# Designing an antibody Fv against an ArnR1-like winged helix-turn-helix protein

The starting design is an antibody Fv that sits across two strands, and the loop between them, of an ArnR1-like winged helix-turn-helix domain-containing protein from Archaeoglobales.

Target: MPKKEKKSVLDYLDSYALQIMKPLKNGETTYSDLMIKSKLVRSNFNKRLGELLKLKLVRVAYSESKRRPFYSLTPAGKRILELLEEIERVYSEQVGELVNKQ

Starting design: VH: EVQLVQSGGGLVQPGRSLRLSCTASGFTFSSYAMSWVRQAPGKGLEWVGFIRSKANSYTTEYAASVKGRFTISRDDSKSIAYLQMNSLKTEDTAVYYCTRGGGQLDYWGQGTLVTVSS VL: DVVMTQSPLSLPVTPGEPASISCRSSQSLVLDDGTNILDWYLQKPGQSPQLLIYLENNRASGVPDRFSGSGSGTDFTLKISRVEAEDVGVYYCMQNLEDSPPTFGPGTKVDIK

Co-folded model of the target and the binder:
Amino acid sequence: MPKKEKKSVLDYLDSYALQIMKPLKNGETTYSDLMIKSKLVRSNFNKRLGELLKLKLVRVAYSESKRRPFYSLTPAGKRILELLEEIERVYSEQVGELVNKQ
Amino acid sequence: EVQLVQSGGGLVQPGRSLRLSCTASGFTFSSYAMSWVRQAPGKGLEWVGFIRSKANSYTTEYAASVKGRFTISRDDSKSIAYLQMNSLKTEDTAVYYCTRGGGQLDYWGQGTLVTVSS
Amino acid sequence: DVVMTQSPLSLPVTPGEPASISCRSSQSLVLDDGTNILDWYLQKPGQSPQLLIYLENNRASGVPDRFSGSGSGTDFTLKISRVEAEDVGVYYCMQNLEDSPPTFGPGTKVDIK
């Protein structure tokens, strides 16, 4: 069988990944609400969400009290998001050139 | 440690009533739905119904086979889920399990045998 | 109601060998987000059921990585890469679509040869 080529996790941690992970800081959400909050079109959203699920930075599970799936950050996802936000904060404070904040 | 300890089973005649209890510990009971699943002797699993959390207004759903005869309730202050079984039929004979959740049923009680026979 | 079937209904196994269990539903279990609302349970002899896999391919807490789920739509598979003696019991798939009552498959009894 051909060997799978693995990329660094950093290859997947771009602005689209952040747009999906940031809304999950405050708890779990449905697919539709997450897509709206991410401000990504469906195709970009689906691709990046699928990668975040494979990387185990986001998980899907039934909620504690409902029979529908909800998305949330894993412990690793929470920690990585904190670090990514710290990178952005340091850059903004030290260089002040990141002008496309949304 | 999550635990669900069941009580209340037994032998009853058709048409009679029985109440099963499921006492929970090791988790925030009030945040979880609680489900009931039964298993007739030598048979597979059959979902009976569930009750949602307080945050979801304690709403319930039931299998068609028991709707109108069985009632699921809960007492969050005691961490107990109940299954009230009225108008019992011989086809209700089964081991009854309480389980945590309405989606993924991740913890199960030990089961309580209910035998409905004349 | 959604009808669930399983194949085989009886599966004799030798420890160390792989095993595969099929589950089929009468309706599609995939949601718009690609999530399949299909769970797997194991009931070991004399025990209560335990959750193995939820939402098609997610292992429950404490479930060894030799268990994996796959499939989509109406066809699903549970695989055990190397069967161990403690894996004997009856395996049930369950659909849990929000708009219908949950239903279980008939079970697949896994036994040592």
């Amino acid at each position: 069988m051909p060997k799978k080529e693995k990329k660094s996790v950093l290859d997947y941690l771009d602005s689209y990944a952040l747009q999906i992970m940031k809304p999950l800081k405050n708890g779990e959400t449905t697919y539709s609400d997450l897509m709206i909050k991410s401000k990504l079109v469906r195709s970009n959203f689906n691709k990046r969400l699928g990668e975040l699920l494979k990387l185990k930075l986001v998980r899907v599970a039934y909620s504690e009290s409902k029979r529908r799936p909800f998305y949330s950050l894993t412990p690793a996802g929470k920690r990585i998001l904190e670090l990514l936000e710290e990178i952005e904060r340091v850059y903004s404070e030290q260089v002040g050139e990141l002008v496309n904040k949304q | 440690e999550v635990q669900l300890v069941q009580s209340g089973g037994g032998l009853v005649q058709p048409g009679r009533s029985l109440r099963l209890s499921c006492t929970a510990s090791g988790f925030t009971f009030s945040s979880y739905a609680m489900s009931w699943v039964r298993q007739a002797p030598g048979k597979g699993l059959e979902w009976v119904g569930f009750i949602r959390s307080k945050a979801n207004s304690y709403t319930t759903e039931y299998a068609a086979s028991v709707k109108g005869r069985f009632t699921i309730s809960r007492d969050d202050s005691k961490s107990i889920a109940y299954l009230q079984m009225n108008s019992l039929k011989t086809e209700d004979t089964a081991v009854y399990y309480c389980t945590r959740g309405g989606g993924q049923l991740d913890y199960w009680g030990q089961g309580t045998l209910v035998t409905v026979s004349s | 109601d959604v009808v669930m079937t399983q194949s085989p209904l009886s599966l004799p196994v030798t420890p160390g060998e792989p095993a595969s269990i099929s589950c089929r539903s009468s309706q599609s279990l995939v949601l718009d987000d690609g999530t399949n609302i299909l769970d797997w349970y194991l009931q070991k002899p004399g025990q209560s059921p335990q959750l193995l896999i939820y939402l098609e391919n997610n292992r429950a807490s404490g479930v060894p990585d030799r268990f994996s789920g796959s499939g989509s739509g109406t066809d699903f598979t549970l695989k055990i890469s190397r069967v161990e003696a403690e894996d004997v019991g009856v395996y049930y798939c369950m659909q849990n679509l929000e708009d219908s009552p949950p239903t279980f498959g008939p079970g697949t009894k896994v036994d040592i040869k």

Numbering is sequential along each chain, and binder residues are marked VH or VL. VH meets target loop residues E64 to K66, VL covers target Y62, P69 and Y71, and both reach target R67. All structures and binding effects here are computed, not measured. Each mutant is built from and compared with the reference, the best design so far.

## 1. VH A33G and VH Q104K

VH A33 lies against target S65 and shares a backbone hydrogen bond with target E64. VH Q104 rests on target Y62, bonding to its backbone. With both changed, the predicted hold is looser. No reliable pose emerges to show which change matters.

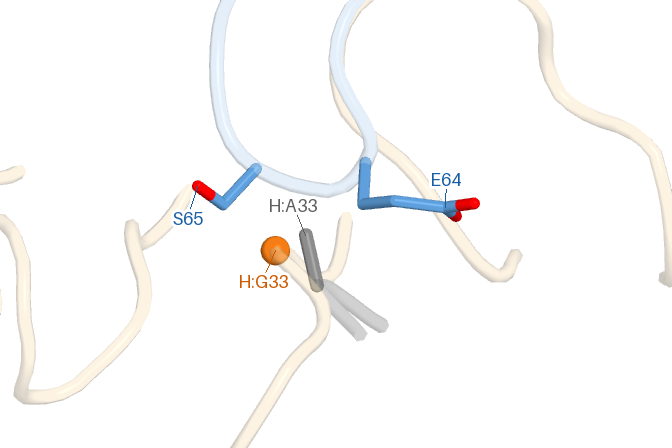
VH A33G beside target E64 and S65, with the old side chain gray, the new orange and the target's residues blue. Each close-up shows one of several predicted models, with close polar atoms joined by dashes; the text counts only contacts that most of the models share.

## 2. VL D39G

VL D39 touches and hydrogen-bonds to target Y62. Its replacement by glycine is predicted to worsen binding greatly, leaving the pose uncertain. Glycine has no side chain to make that bond, which suggests the aspartate anchors the tyrosine.

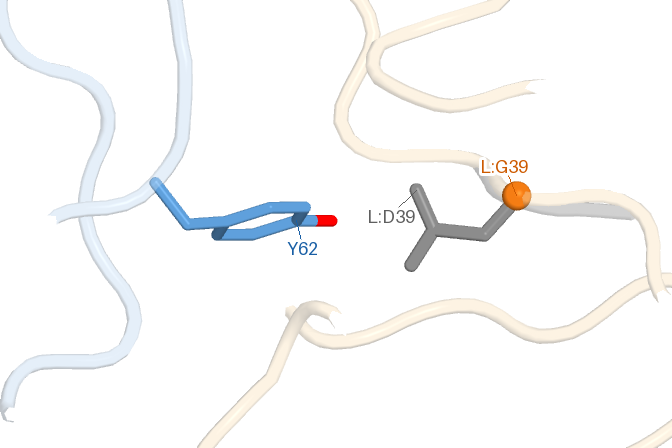
VL D39G, laid onto the reference pose, beside target Y62.

## 3. VH Y32H and VL S100G

VH Y32 touches and hydrogen-bonds to target E64, while the VL S100 backbone bonds to target R67. The mutant is predicted to match the reference, which stays. Histidine keeps the contact without the bond, but VH S31 now bonds to target E64, perhaps compensating. Glycine preserves the backbone bond, which needs no side chain.

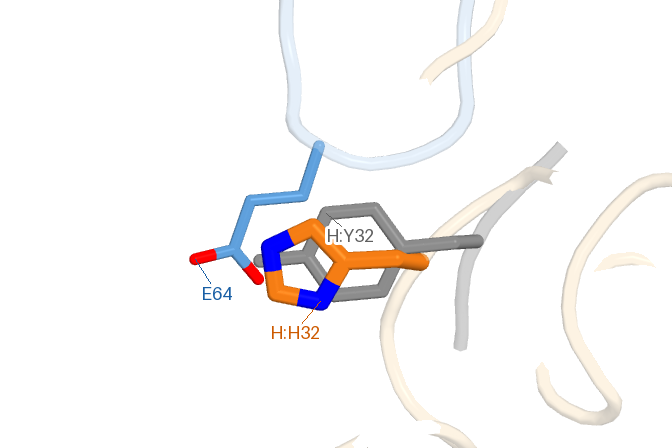
VH Y32H beside target E64.

## 4. VH Q104W and VL N58S

VH Q104 holds target Y62, whereas VL N58 only grazes target V60. For this mutant, predicted association is strongly disfavored, and no pose is dependable. Tryptophan may crowd the space beside target Y62, though its effect is not isolated.

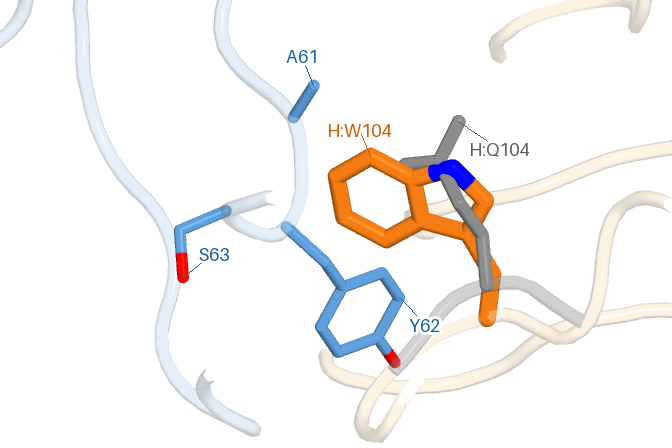
VH Q104W, laid onto the reference pose, beside target A61, Y62 and S63.

## 5. VH G103A and VL D32G

Here two marginal contacts are examined: VH G103 near target Y62, K66 and R67, and VL D32 near target R42. Predicted binding is greatly diminished, with no trustworthy pose. Such faint contacts do not explain the loss; exchanging glycines may alter loop shape.

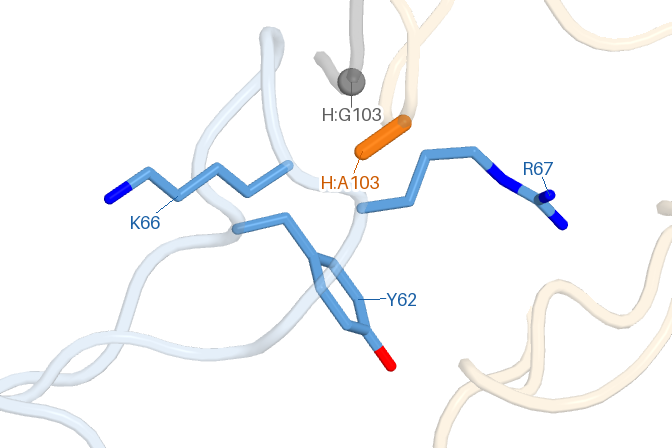
VH G103A beside target Y62, K66 and R67.

## 6. VL D33M and VL I37L

VL D33 touches target Y31 and hydrogen-bonds to target Y71; VL I37 covers target Y62 and P69. Introduced into the reference, the changes produce no net predicted gain and are not kept. Methionine reaches target Y31, N46 and L49, while leucine retains only target P69. The new packing may be offset by the loss of hydrogen bonds to target Y71 and, from VH Q104, to target Y62.

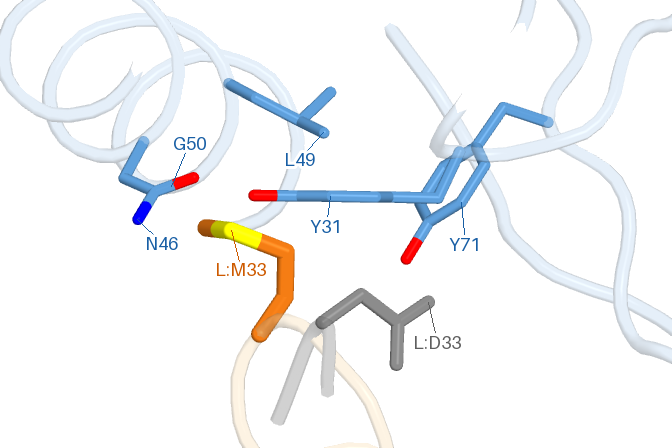
VL D33M among target Y31, N46, L49 and Y71.

## 7. VH N56D

VH N56 hydrogen-bonds to target S65 and leans on target K66. With aspartate, the predicted hold is neither tighter nor looser, so the reference stands. Both contacts survive, and a salt bridge to target K66 forms. Its benefit may be cancelled by the cost of stripping water from the charges.

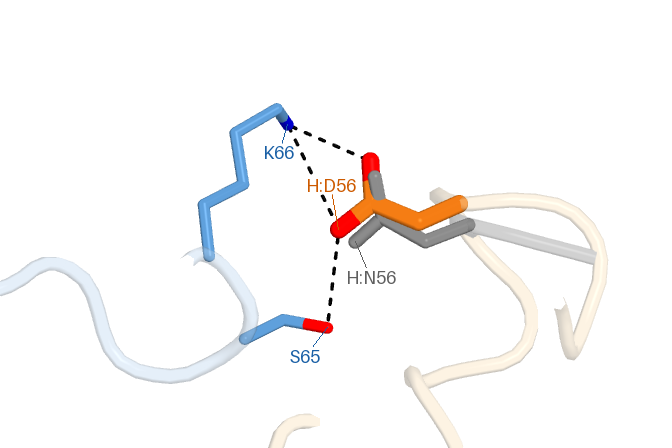
VH N56D beside target S65 and K66.

## 8. VH S31R and VL I37V

VH S31 skims target E64 and S65, and VL I37 covers target Y62 and P69. The paired changes improve predicted binding, and this mutant becomes the reference. Arginine forms a salt bridge with target E64, valine keeps target P69, and VL L55 also reaches that proline. Charge pairing or a better fit could contribute; neither is tested alone.

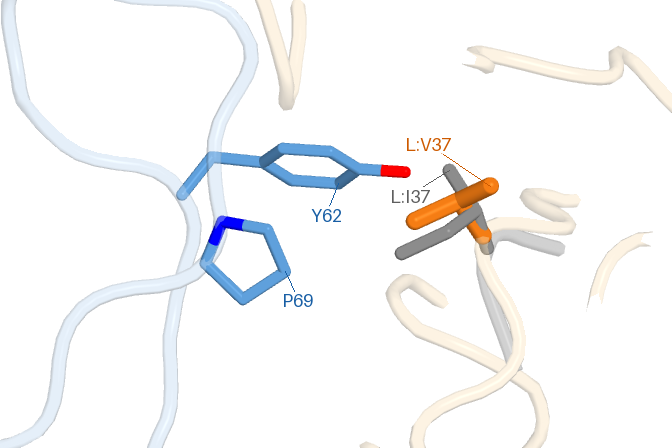
VL I37V beside target Y62 and P69.

## 9. VL G34L and VL T35V

VL G34 has no lasting target contact, and VL T35 rests on target P69. The mutant behaves as an improved binder in the model and becomes the reference. Leucine meets target Y31, L49, L53 and Y71, while valine only brushes target Y71. Covering this largely hydrophobic patch plausibly outweighs the loss of VL D33's contacts with target Y31 and Y71, although the changes share the credit.

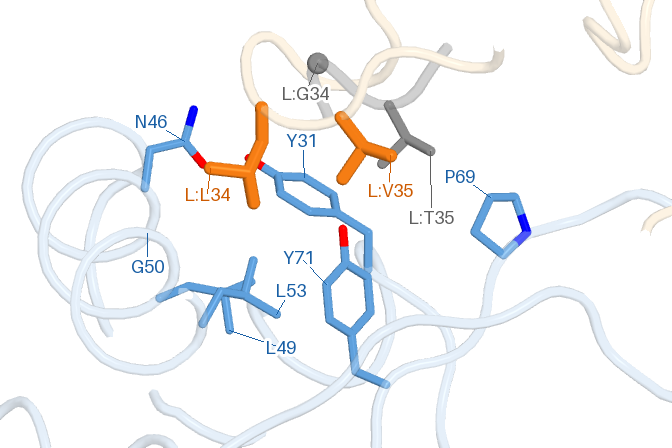
VL G34L and T35V near target Y31, L49, L53, P69 and Y71.

## 10. VL L31V

VL L31 sits against target P69. With valine there, predicted association is favored over the reference, and the change is carried forward. Valine still touches the proline, while VL D32 gains a hydrogen bond to target Y71 and VL D33 gains one to target Y31. Some nearby packing on target Y62 and Y71 is lost. The shorter side chain may let CDR-L1 settle into better polar contacts.

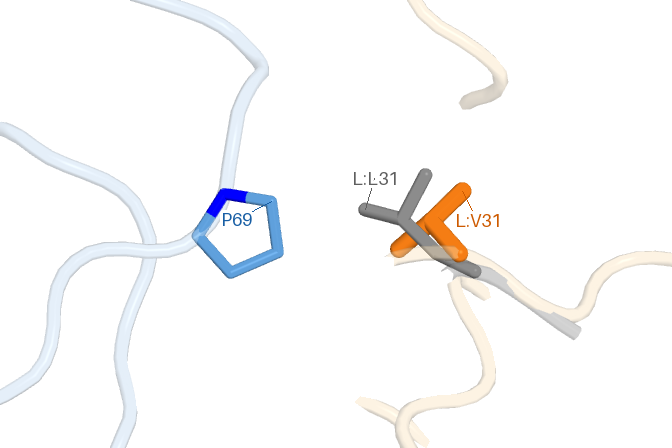
VL L31V beside target P69.

## 11. VL V37I and VL N96S

Here VL V37, now only lightly touching target Y62 and P69, is changed together with VL N96, which contacts target Y62 and hydrogen-bonds to target R67. Predicted binding is diminished. Isoleucine restores packing on target Y62 and P69. Serine bonds to target R67 through its backbone but leaves target Y62, and VH F50 loses target R67. Disturbance around that arginine is a possible cause.

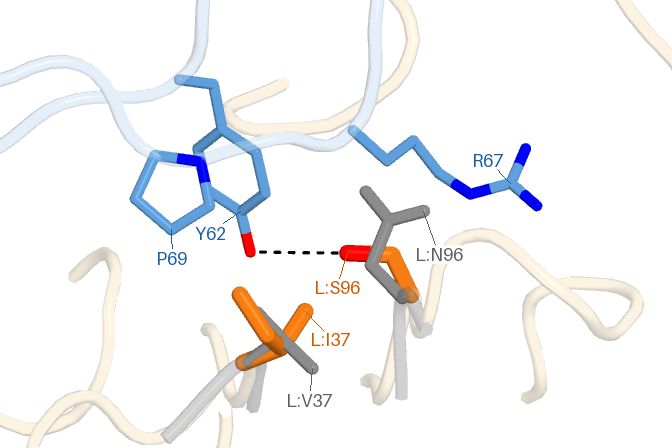
VL N96S and V37I near target Y62, R67 and P69.

## 12. VL D32G and VL N96E

VL D32 now touches target Y31 and bonds to target Y71; VL N96 links target Y62 and R67. Together the changes produce a large predicted loss, and the pose is unresolved. Both mutants containing VL D32G fare very poorly, suggesting that the aspartate matters, but each carries another change.

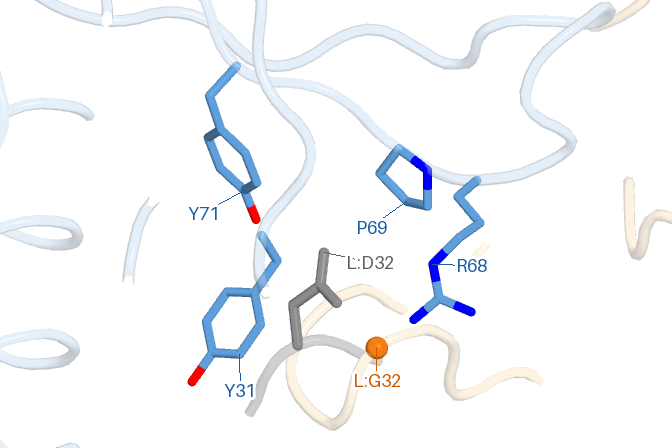
VL D32G near target Y31, R68, P69 and Y71.

## 13. VH G102R and VL L55D

VH G102 just reaches target R67, and VL L55 covers target V60, A61 and Y62. After these changes, the predicted hold is much looser, with no credible pose. Either could be responsible: one puts a positive charge near an arginine, the other a carboxylate against a nonpolar surface.

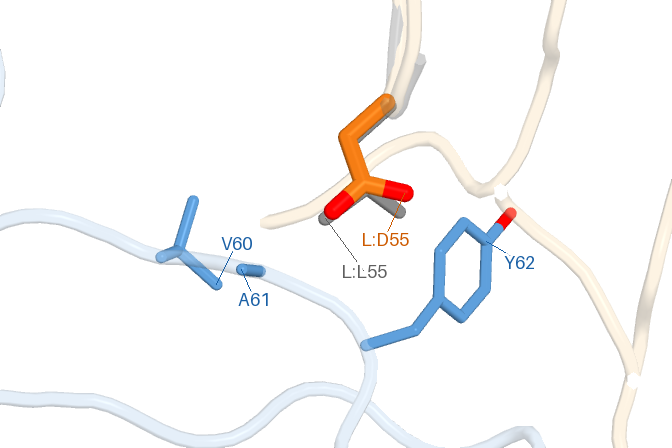
VL L55D, laid onto the reference pose, beside target V60, A61 and Y62.

## 14. VH R31K and VH G103Y

Consider replacing VH R31, which now simply lies against target E64, and VH G103, which skirts target Y62, K66 and R67. The pair worsens predicted binding. Lysine scarcely reaches target E64. Tyrosine spreads over target Y62 and E64 to R67, but VH Y32 and A33 lose their contacts, including the backbone bond to target E64. The ring may gain its contacts by displacing more useful ones.

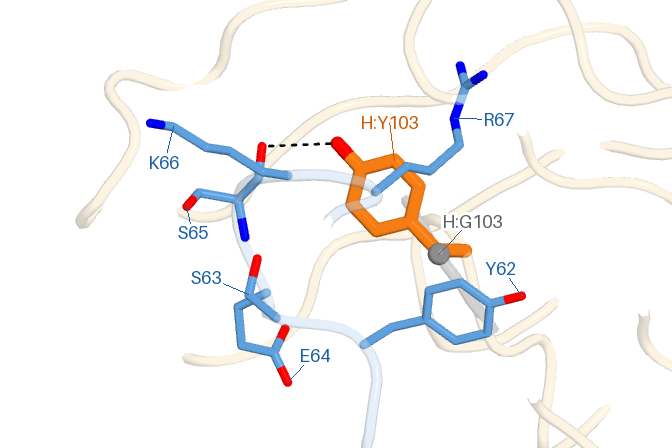
VH G103Y beside target Y62 to R67.

## 15. VL Y54L and VL L55Y

VL Y54 touches target A61, and VL L55 covers target V60 to Y62. The mutant is predicted to be a severely compromised binder. Leucine makes no stable contact, while tyrosine bonds to the target A61 backbone and trades target Y62 for P69. Across the interface, VH A33 and S53 lose target S65, suggesting that the swap shifts the whole Fv.

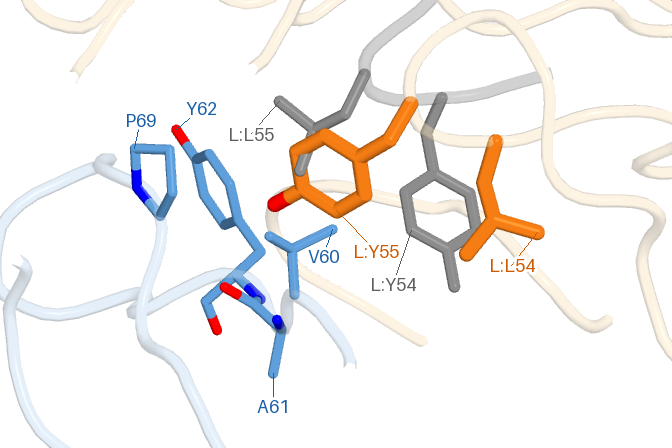
VL L55Y and Y54L near target V60, A61, Y62 and P69.

## 16. VH Q104E and VL L55I

VH Q104 bonds to the target Y62 backbone, and VL L55 covers target V60 to Y62. For this mutant, predicted association is on par with the reference, which is retained. Both new residues keep those contacts, with some rearrangement in CDR-L1. Similar size probably explains the tolerance.

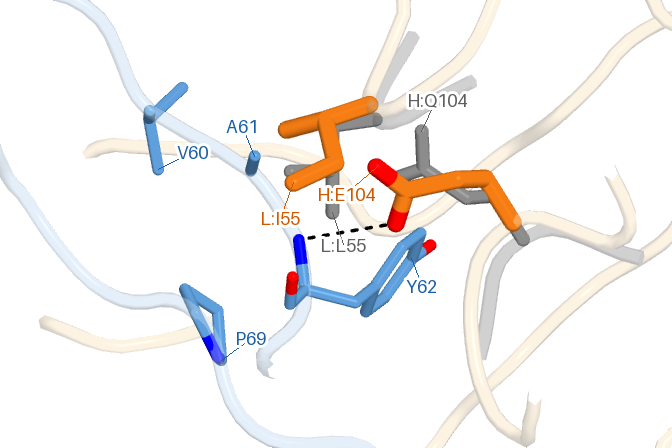
VL L55I and VH Q104E near target V60, A61, Y62 and P69.

## The final design and what the target wants

The best design is mutant 10, carrying VH S31R and VL L31V, G34L, T35V and I37V. It is predicted to bind far better than the start, with a confidently modelled interface.

Final design: VH: EVQLVQSGGGLVQPGRSLRLSCTASGFTFSRYAMSWVRQAPGKGLEWVGFIRSKANSYTTEYAASVKGRFTISRDDSKSIAYLQMNSLKTEDTAVYYCTRGGGQLDYWGQGTLVTVSS VL: DVVMTQSPLSLPVTPGEPASISCRSSQSLVVDDLVNVLDWYLQKPGQSPQLLIYLENNRASGVPDRFSGSGSGTDFTLKISRVEAEDVGVYYCMQNLEDSPPTFGPGTKVDIK

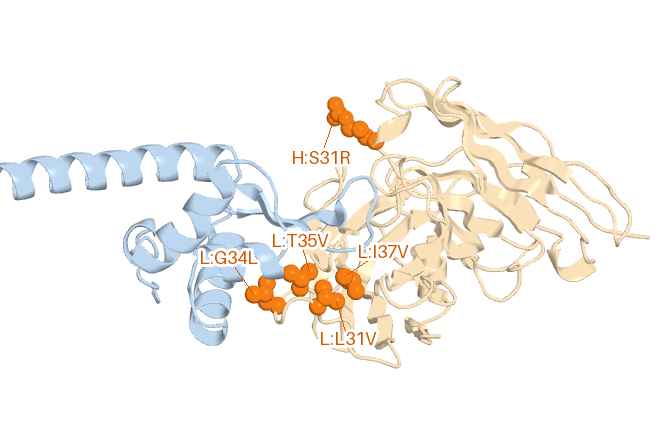
The final complex, with the target pale blue, the binder pale orange and side chains that differ from the start as orange spheres.

The predictions favor keeping a close fit around target Y62: aspartate at VL 39, asparagine at VL 96, glutamine or glutamate at VH 104, and leucine or isoleucine at VL 55 beside VL Y54. They also favor preserving the hold on the target loop, where VH R31 and A33 meet E64, VH S53 and N56 meet S65, and VH F50, VH E61 and CDR-L3 surround R67.

The predicted gains lie mostly in CDR-L1, with compact valines at VL 31, 35 and 37, leucine at VL 34 against target N46 and L49, and aspartates at VL 32 and 33 bonding to target Y71 and Y31.

The predictions argue against removing the VL D39 side chain. Less certainly, because these changes come in pairs, they disfavor glycine at VL 32, side chains at VH G102 and G103, lysine or tryptophan at VH 104, and aspartate or tyrosine at VL 55. Extra contacts appear worthwhile only when the existing hold on target Y62 and its neighboring loop survives.